# Swaps in an antibody Fv against a Hymenobacteraceae lipocalin-like domain-containing protein

Target sequence: MKNLSLLCLFAVALMAAKCGSGPNFPKEVYGKTWLYSYEEDSADVRTYRPNTFDFPASRGRTGFMIKEDGTFINYAIAPTDGLEEQPGKWTAQSKNVITVELEGAPGKLHTIEVLSGTPTVLKIKRKSSEDQ

Starting Fv: VH: EVKLLESGGGLVQPGGSLKLSCAASGFIFSIFYMNWVRQAPGKGLEWIGEILSDDWTINYTPSLKDKFIISRDNAKNTLYLQMIKVRSEDTALYYCVREGHGPQPGLSWGQGTLVTVSA VL: QAVVTQESALTTSPGETVTLTCRSSTGAVTTSNYVNWVQEKPDHLFTGLIGGTSDRAPGVPARFSGSLIGDKAALTITGAQTEDEAIYFCALWYGSYAVFGGGTKLTVL

Computed backbone of the complex, before any changes:
Amino acid sequence: MKNLSLLCLFAVALMAAKCGSGPNFPKEVYGKTWLYSYEEDSADVRTYRPNTFDFPASRGRTGFMIKEDGTFINYAIAPTDGLEEQPGKWTAQSKNVITVELEGAPGKLHTIEVLSGTPTVLKIKRKSSEDQ
Amino acid sequence: EVKLLESGGGLVQPGGSLKLSCAASGFIFSIFYMNWVRQAPGKGLEWIGEILSDDWTINYTPSLKDKFIISRDNAKNTLYLQMIKVRSEDTALYYCVREGHGPQPGLSWGQGTLVTVSA
Amino acid sequence: QAVVTQESALTTSPGETVTLTCRSSTGAVTTSNYVNWVQEKPDHLFTGLIGGTSDRAPGVPARFSGSLIGDKAALTITGAQTEDEAIYFCALWYGSYAVFGGGTKLTVL
Repeated sequence: MKNLSLLCLFAVALMAAKCGSGPNFPKEVYGKTWLYSYEEDSADVRTYRPNTFDFPASRGRTGFMIKEDGTFINYAIAPTDGLEEQPGKWTAQSKNVITVELEGAPGKLHTIEVLSGTPTVLKIKRKSSEDQ
Repeated sequence: EVKLLESGGGLVQPGGSLKLSCAASGFIFSIFYMNWVRQAPGKGLEWIGEILSDDWTINYTPSLKDKFIISRDNAKNTLYLQMIKVRSEDTALYYCVREGHGPQPGLSWGQGTLVTVSA
Repeated sequence: QAVVTQESALTTSPGETVTLTCRSSTGAVTTSNYVNWVQEKPDHLFTGLIGGTSDRAPGVPARFSGSLIGDKAALTITGAQTEDEAIYFCALWYGSYAVFGGGTKLTVL
């Protein structure tokens, strides 16, 4: 079955990304809405907090969610109410690095390096050289 | 001290394209939201758009969508504005503007670069 | 798109207190509009004065203050100086985009 074979390959690819060469993120990194807490940044290390964090007043915060199934959601400031979800996918590049491609920007790749993750704080580095 | 230096302005014919640059120094460029603003002769200020510190979130004034492409290179501390199929109404001074951040409120402005669209 | 309206011109005298206002076509201005005030002096010299409604930028004289008064944003100059003669713009954020007001020409006589 052509469609079943495609689904099996998709599932195997996702499992392979987790098993052998997938990232070794703490489980707390996955499935949360992480919002940019730029007030807590130092040098090139960026700090994210869950959307439940008591943020200082700000114009708006971007963020993301990393799902275990390879789904990536980018959060942008919507022109209307709330946050705009921008779906995409991630693939492992190394133990602590993922490459992200958004559906709305095919061919534009971004790299996220996770330095640490706890239930309440996520520290990352951004590497934009992948789009050069 | 915060310094923003625009360049790349000049004379361009209608229908042409032009890429402006803004060299930034005196602050950690990569954590600030960066903006382009223009002022046509004898007119007020028009916000063109912004690019956020995440490098991939870009917002434009809705009526100016598709006329401009904003990008940034955080490794070079540089903000860019690509102008597409320019028209005479695009004649203006173009300003690089750093958006305020926490303990550094207020907009920080460059000196502007002049774009003249003339046949 | 929202329209942001300012007085076109105001006149004051040295030492007087003057208040410039900034109104939104969408309703009352709030802290969620993250109001910025900008001064333009001759040869297109732009200086940010106020961000986040009331937060004075570094180096801006204390006579400049930002606030919300009624449904409007306000820039108050307490004890205007002759060098305060300039054009003043407000900018309001509406989520992912900003709109500048038309500017107020302040004359100090």

Antibody residues are marked HC (heavy chain) or LC (light chain) and numbered sequentially along each chain; unmarked residues belong to the target. All structures and changes in binding came from computation, not experiment.

The site spanned several target strands and adjoining loops. Arg59, in a loop, formed salt bridges with HC Glu50 and HC Glu99 and lay against LC Tyr34 and LC Trp93. CDR-H2 met Arg46, Thr62 and a strand surface that included Phe72, Val100 and His110, while CDR-H3 reached Tyr38.

## CDR-H2 and the target strands

The first mutant had glycine in place of HC Ser53, whose backbone hydrogen-bonded to Arg46. The swap was predicted to destabilize the complex relative to the starting design. No reliable pose emerged, but glycine may have left CDR-H2 too flexible.

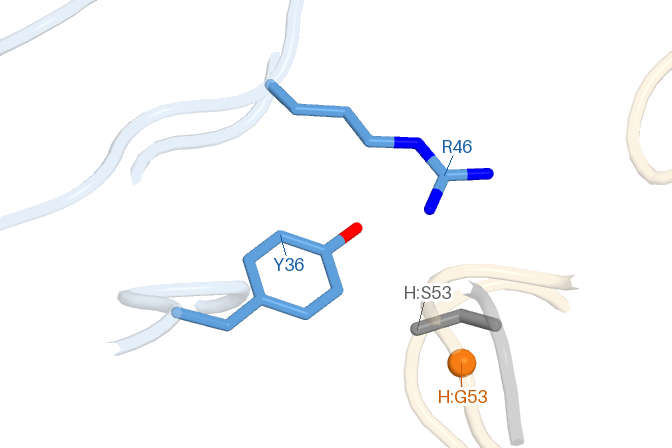
Glycine (orange) in place of HC Ser53 (gray), with target Tyr36 and Arg46 in blue. The close-ups each come from a single predicted structure, whose polar contacts are dashed; the description keeps to bonds found in a majority of the models.

The next mutant combined phenylalanine in place of HC Trp56 with proline in place of HC His101 in CDR-H3. The tryptophan had packed against Phe72, Asn74, Val100, His110 and Arg126 and hydrogen-bonded to Asn74; the histidine had rested on Tyr38. Together the swaps were predicted to destabilize the complex. The binding geometry was uncertain, and either the smaller ring or the stiffer backbone could have been responsible.

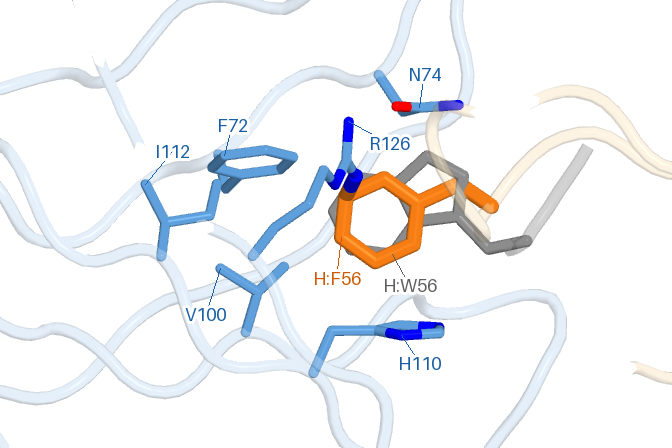
Phenylalanine in place of HC Trp56, with Phe72, Asn74, Val100, His110 and Arg126.

Proline in place of HC Ser53 revisited the backbone contact with Arg46. It was predicted to destabilize the complex. The antibody could not be placed with confidence; proline's restricted backbone may not have suited the loop's shape.

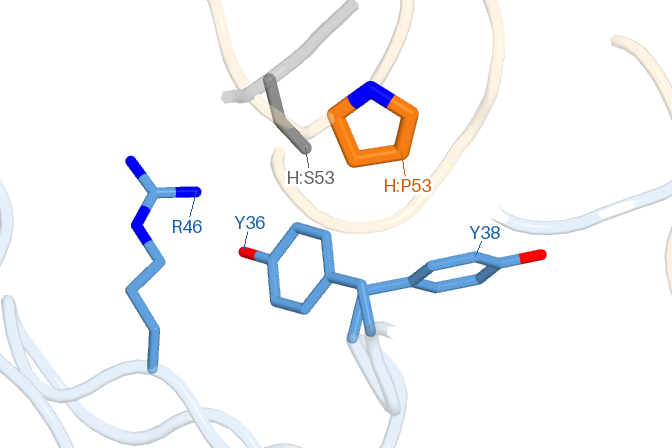
Proline in place of HC Ser53, with Tyr36, Tyr38 and Arg46.

Valine went in place of HC Thr57, a CDR-H2 residue that grazed Thr62, Asn74 and Ala76. The prediction was a less stable complex. Valine packed against Ala76, HC Trp56 gained a hydrogen bond to His110, and HC Asp54 traded its backbone hydrogen bond to Arg126 for a salt bridge. These contacts did not explain the loss, though a hydroxyl may suit this partly polar spot.

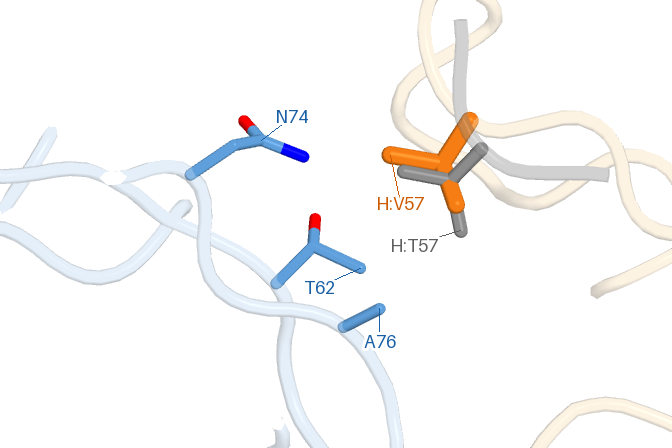
Valine in place of HC Thr57, with Thr62, Asn74 and Ala76.

## CDR-L3, CDR-H1 and their neighbors

Threonine in place of LC Tyr97 altered a CDR-L3 residue with no persistent target contact. Predicted stability was about the same, and the swap was not kept. Threonine made no lasting contact either, which probably explained the indifference.

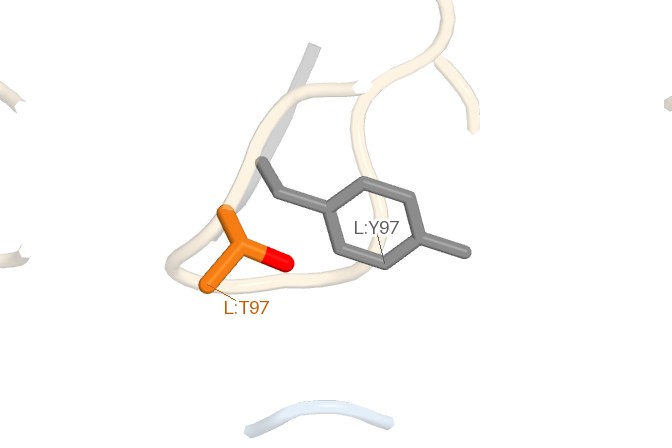
Threonine in place of LC Tyr97, with no target residue near enough to draw.

Tryptophan in place of HC Tyr33 enlarged a CDR-H1 residue that lightly touched Tyr38, Arg59, Gly60 and Thr62. This mutant was predicted to destabilize the complex. Without a dependable pose, crowding of the Arg59 loop and loss of the hydroxyl remained only possible causes.

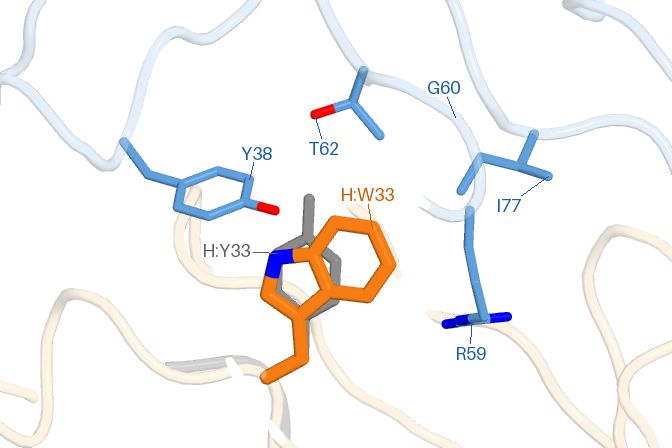
Tryptophan in place of HC Tyr33, with Tyr38, Arg59, Gly60, Thr62 and Ile77.

Another mutant paired serine in place of HC Ile31, which brushed Tyr36 and Asp41 from CDR-H1, with tyrosine in place of HC Trp56, which covered the Phe72 and Val100 surface. The pair was predicted to stabilize the complex and became the best design so far. Serine lightly touched Tyr36, Tyr38 and Asp41, while tyrosine lay against Leu102, Ala105 and His110. HC Ile28 now packed against Asp41, and Thr62 gained a hydrogen bond from HC Ser53 and packing from HC Asp54, although LC Tyr34 lost its hydrogen bond to the Arg59 backbone. A small polar residue may have suited the area around Asp41, but this mutant alone could not separate the swaps.

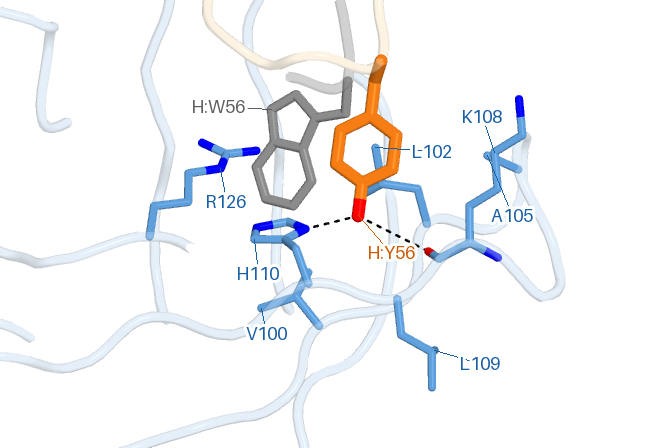
Tyrosine in place of HC Trp56, with Val100, Leu102, Ala105, Lys108 and His110.

On that background came aspartate in place of HC Tyr56 and phenylalanine in place of LC Gly95. The tyrosine had contacted Leu102, Ala105 and His110, and the CDR-L3 glycine's backbone had hydrogen-bonded to Arg59. The combination was predicted to destabilize the complex. Aspartate formed a salt bridge with Arg126, and phenylalanine kept the backbone bond while reaching Pro79, Thr80 and Asp81. These gains perhaps failed to repay the lost aromatic packing at HC position 56 and the lost Thr62 contacts of HC Ser53 and HC Asp54.

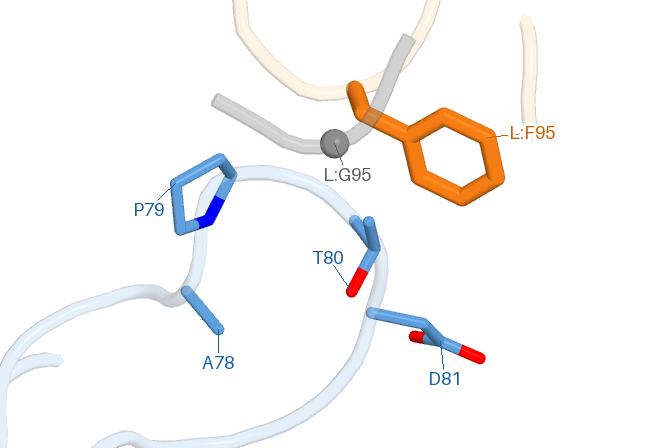
Phenylalanine in place of LC Gly95, with Ala78, Pro79, Thr80 and Asp81.

## Around Arg59, Tyr38 and Ile77

Asparagine in place of HC Glu99, the CDR-H3 salt-bridge partner of Arg59, came with aspartate in place of LC Ser96, which skimmed Ile77, Ala78 and Pro79. They were predicted to destabilize the complex severely. No convincing pose was found. Removing a charge beside Arg59 was a plausible cause, though the added LC charge could also have hurt.

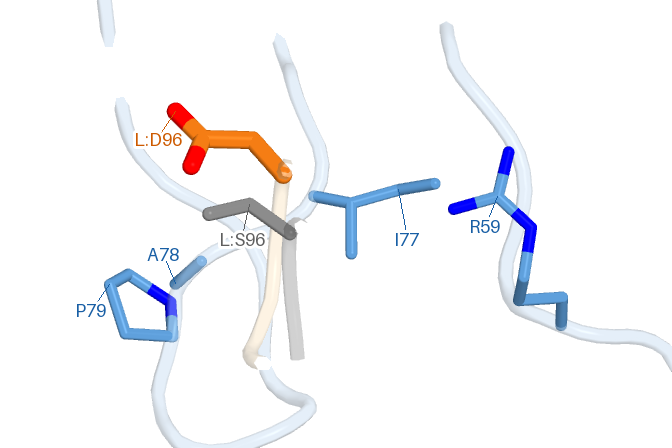
Aspartate in place of LC Ser96, with Arg59, Ile77, Ala78 and Pro79.

Next were valine in place of HC Ser31, in light contact with Tyr36, Tyr38 and Asp41, and serine in place of HC Leu52, which lay against Thr62 and Ile77. A large destabilization was predicted, and the contacts could not be resolved. Lost leucine packing, a branched hydrophobic residue near Asp41, or both might have accounted for it.

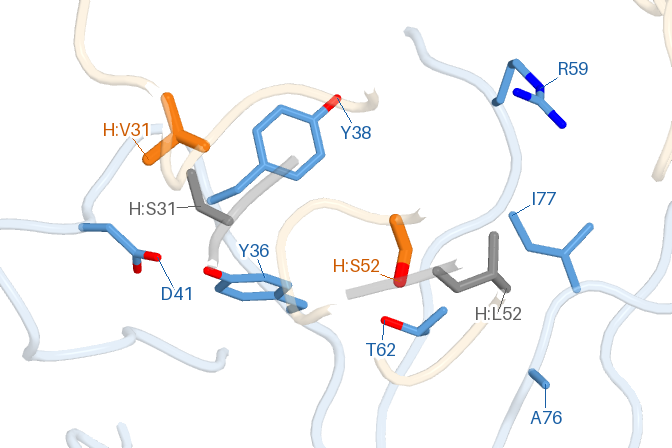
Valine in place of HC Ser31 and serine in place of HC Leu52, with Tyr36, Asp41, Thr62 and Ile77.

Serine in place of HC Asp54 was combined with aspartate in place of LC Gly95. HC Asp54 had packed against Thr62 and hydrogen-bonded to Asn74 and, through its backbone, Arg126; the glycine's backbone had bonded to Arg59. This mutant was predicted to destabilize the complex greatly. Its pose was unreliable, and either swap could have disturbed those hydrogen bonds.

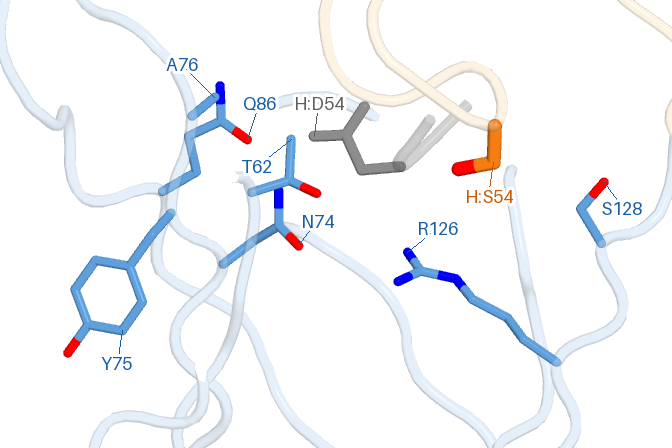
Serine in place of HC Asp54, laid onto the earlier design's pose, with Thr62, Asn74 and Arg126.

Arginine in place of HC His101 changed the residue resting on Tyr38. The complex was predicted to be about as stable as before, so histidine stayed. Arginine also lay against Tyr38, suggesting that either flat side-chain group could serve, although HC Ile28 lost its packing against Asp41.

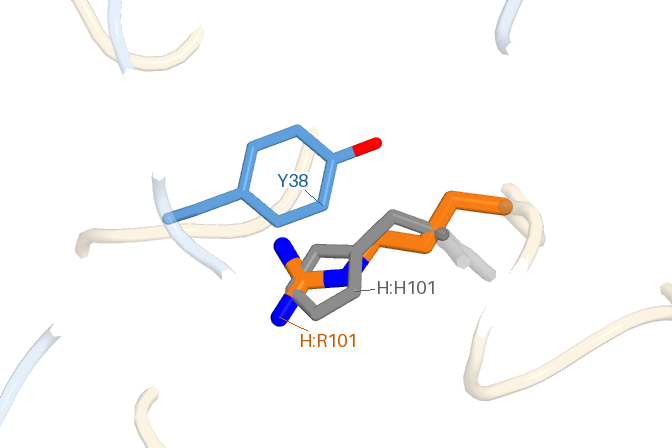
Arginine in place of HC His101, with Tyr38.

Tyrosine was then put in place of HC Glu50, the CDR-H2 salt-bridge partner of Arg59. The swap was predicted to destabilize the complex. Tyrosine only grazed Arg59 and Ile77, and packing elsewhere against Tyr36, Asp41 and Ile77 disappeared. A neutral ring probably could not replace the charge pairing.

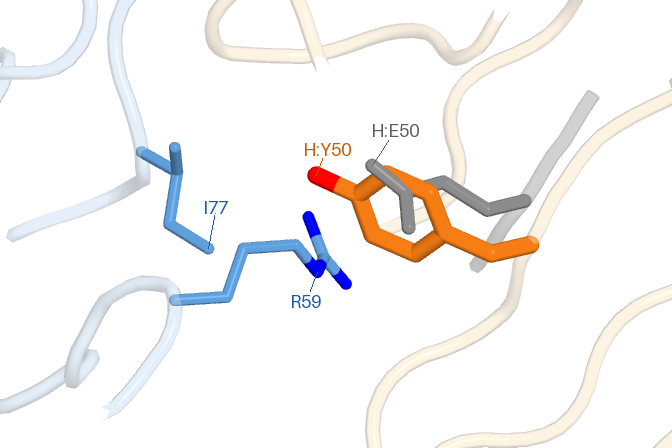
Tyrosine in place of HC Glu50, with Arg59 and Ile77.

## CDR-H2 between Tyr36 and His110

Tyrosine in place of HC Leu52 enlarged the side chain facing Thr62 and Ile77. Predicted stability fell below that of the best design so far. Tyrosine packed against Thr62, Ala76 and Ile77 and hydrogen-bonded to the Ile77 backbone, and CDR-H1 gained hydrogen bonds. However, packing was lost between HC Ile28 and Asp41, HC Tyr33 and Ile77, and HC Ser53 and Tyr36. The ring may have made its contacts at its neighbors' expense.

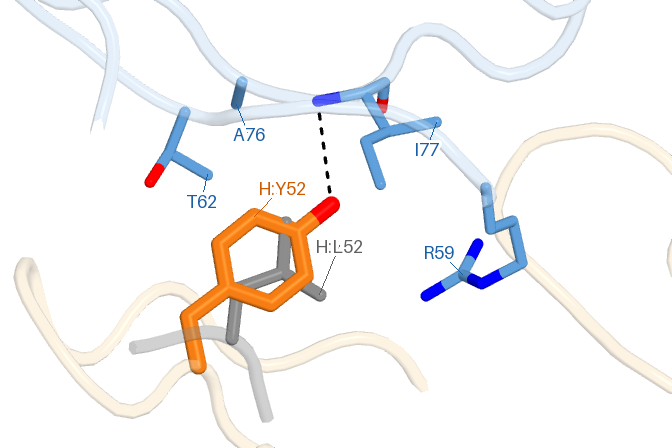
Tyrosine in place of HC Leu52, with Arg59, Thr62, Ala76 and Ile77.

Tryptophan in place of HC Tyr56, which touched Leu102, Ala105 and His110, restored the starting residue. It was predicted to stabilize the complex and was carried forward. The larger ring covered Phe72, Asn74, Val100, Leu102 and His110 and hydrogen-bonded to the Lys108 backbone, probably filling this surface more fully. The design now differed from the start only by HC Ser31, which pointed to that swap as the source of the earlier paired gain.

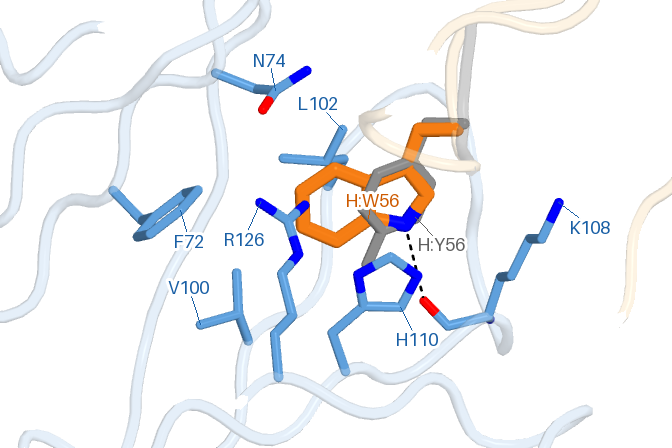
Tryptophan in place of HC Tyr56, with Phe72, Asn74, Val100, Leu102, Lys108 and His110.

Aspartate went in place of HC Ser53, which by then packed against Tyr36 and hydrogen-bonded to Thr62 and, through its backbone, Arg46. This swap was predicted to stabilize the complex greatly and was kept. Aspartate retained those contacts, while HC Ser31 gained packing against Tyr36 and HC Asp55 formed a salt bridge with Lys108. Negative charge near Arg46 may have helped seat the loop, though the unchanged local contacts did not explain so large a gain.

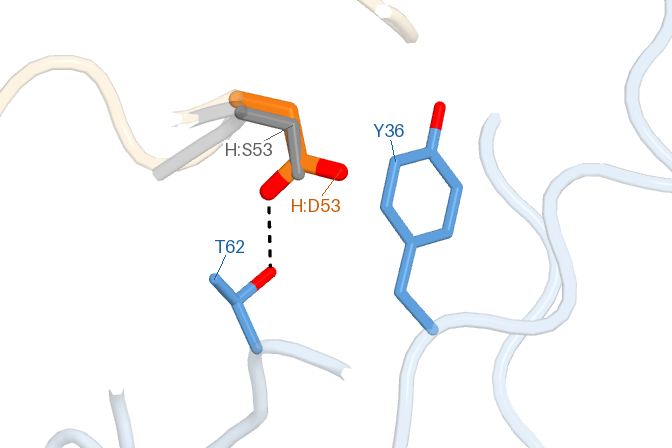
Aspartate in place of HC Ser53, with Tyr36 and Thr62.

## The whole interface

The best design overall had serine in place of HC Ile31 and aspartate in place of HC Ser53. Its interface was modelled with confidence, and its complex was predicted to be far more stable than the starting one.

Final Fv: VH: EVKLLESGGGLVQPGGSLKLSCAASGFIFSSFYMNWVRQAPGKGLEWIGEILDDDWTINYTPSLKDKFIISRDNAKNTLYLQMIKVRSEDTALYYCVREGHGPQPGLSWGQGTLVTVSA VL: QAVVTQESALTTSPGETVTLTCRSSTGAVTTSNYVNWVQEKPDHLFTGLIGGTSDRAPGVPARFSGSLIGDKAALTITGAQTEDEAIYFCALWYGSYAVFGGGTKLTVL

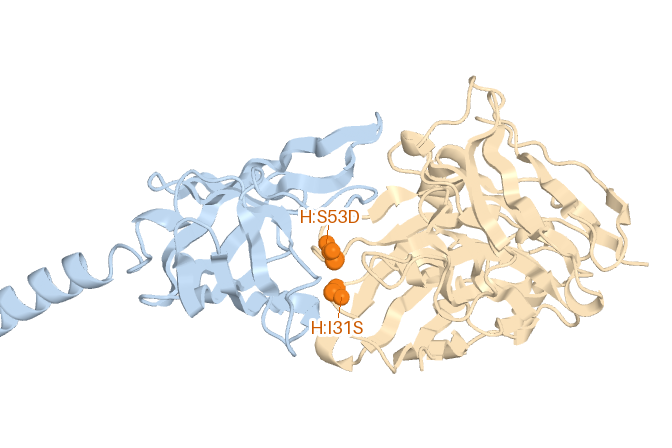
The final complex, with the target pale blue, the antibody pale orange and the changed side chains as orange spheres.

The predictions favored a binder that surrounded Arg59 with acidic HC Glu50 and HC Glu99 and aromatic LC Tyr34 and LC Trp93, although those aromatics were never varied. In CDR-H2 they favored a medium hydrophobic side chain at HC position 52, aspartate at 53, retention of the aspartates at 54 and 55, tryptophan at 56 and threonine at 57. CDR-H1 did best with small, polar HC Ser31 and with HC Tyr33. HC position 101 tolerated arginine, and LC position 97 tolerated threonine.

The predictions disfavored glycine or proline at HC position 53, bulkier aromatics at HC positions 33, 50 and 52, and valine at HC position 57. Removing HC Glu99 or HC Asp54, shrinking HC Leu52 and replacing LC Gly95 also looked unfavorable, but were tested only in pairs. New contacts often brought no predicted benefit when existing ones were lost.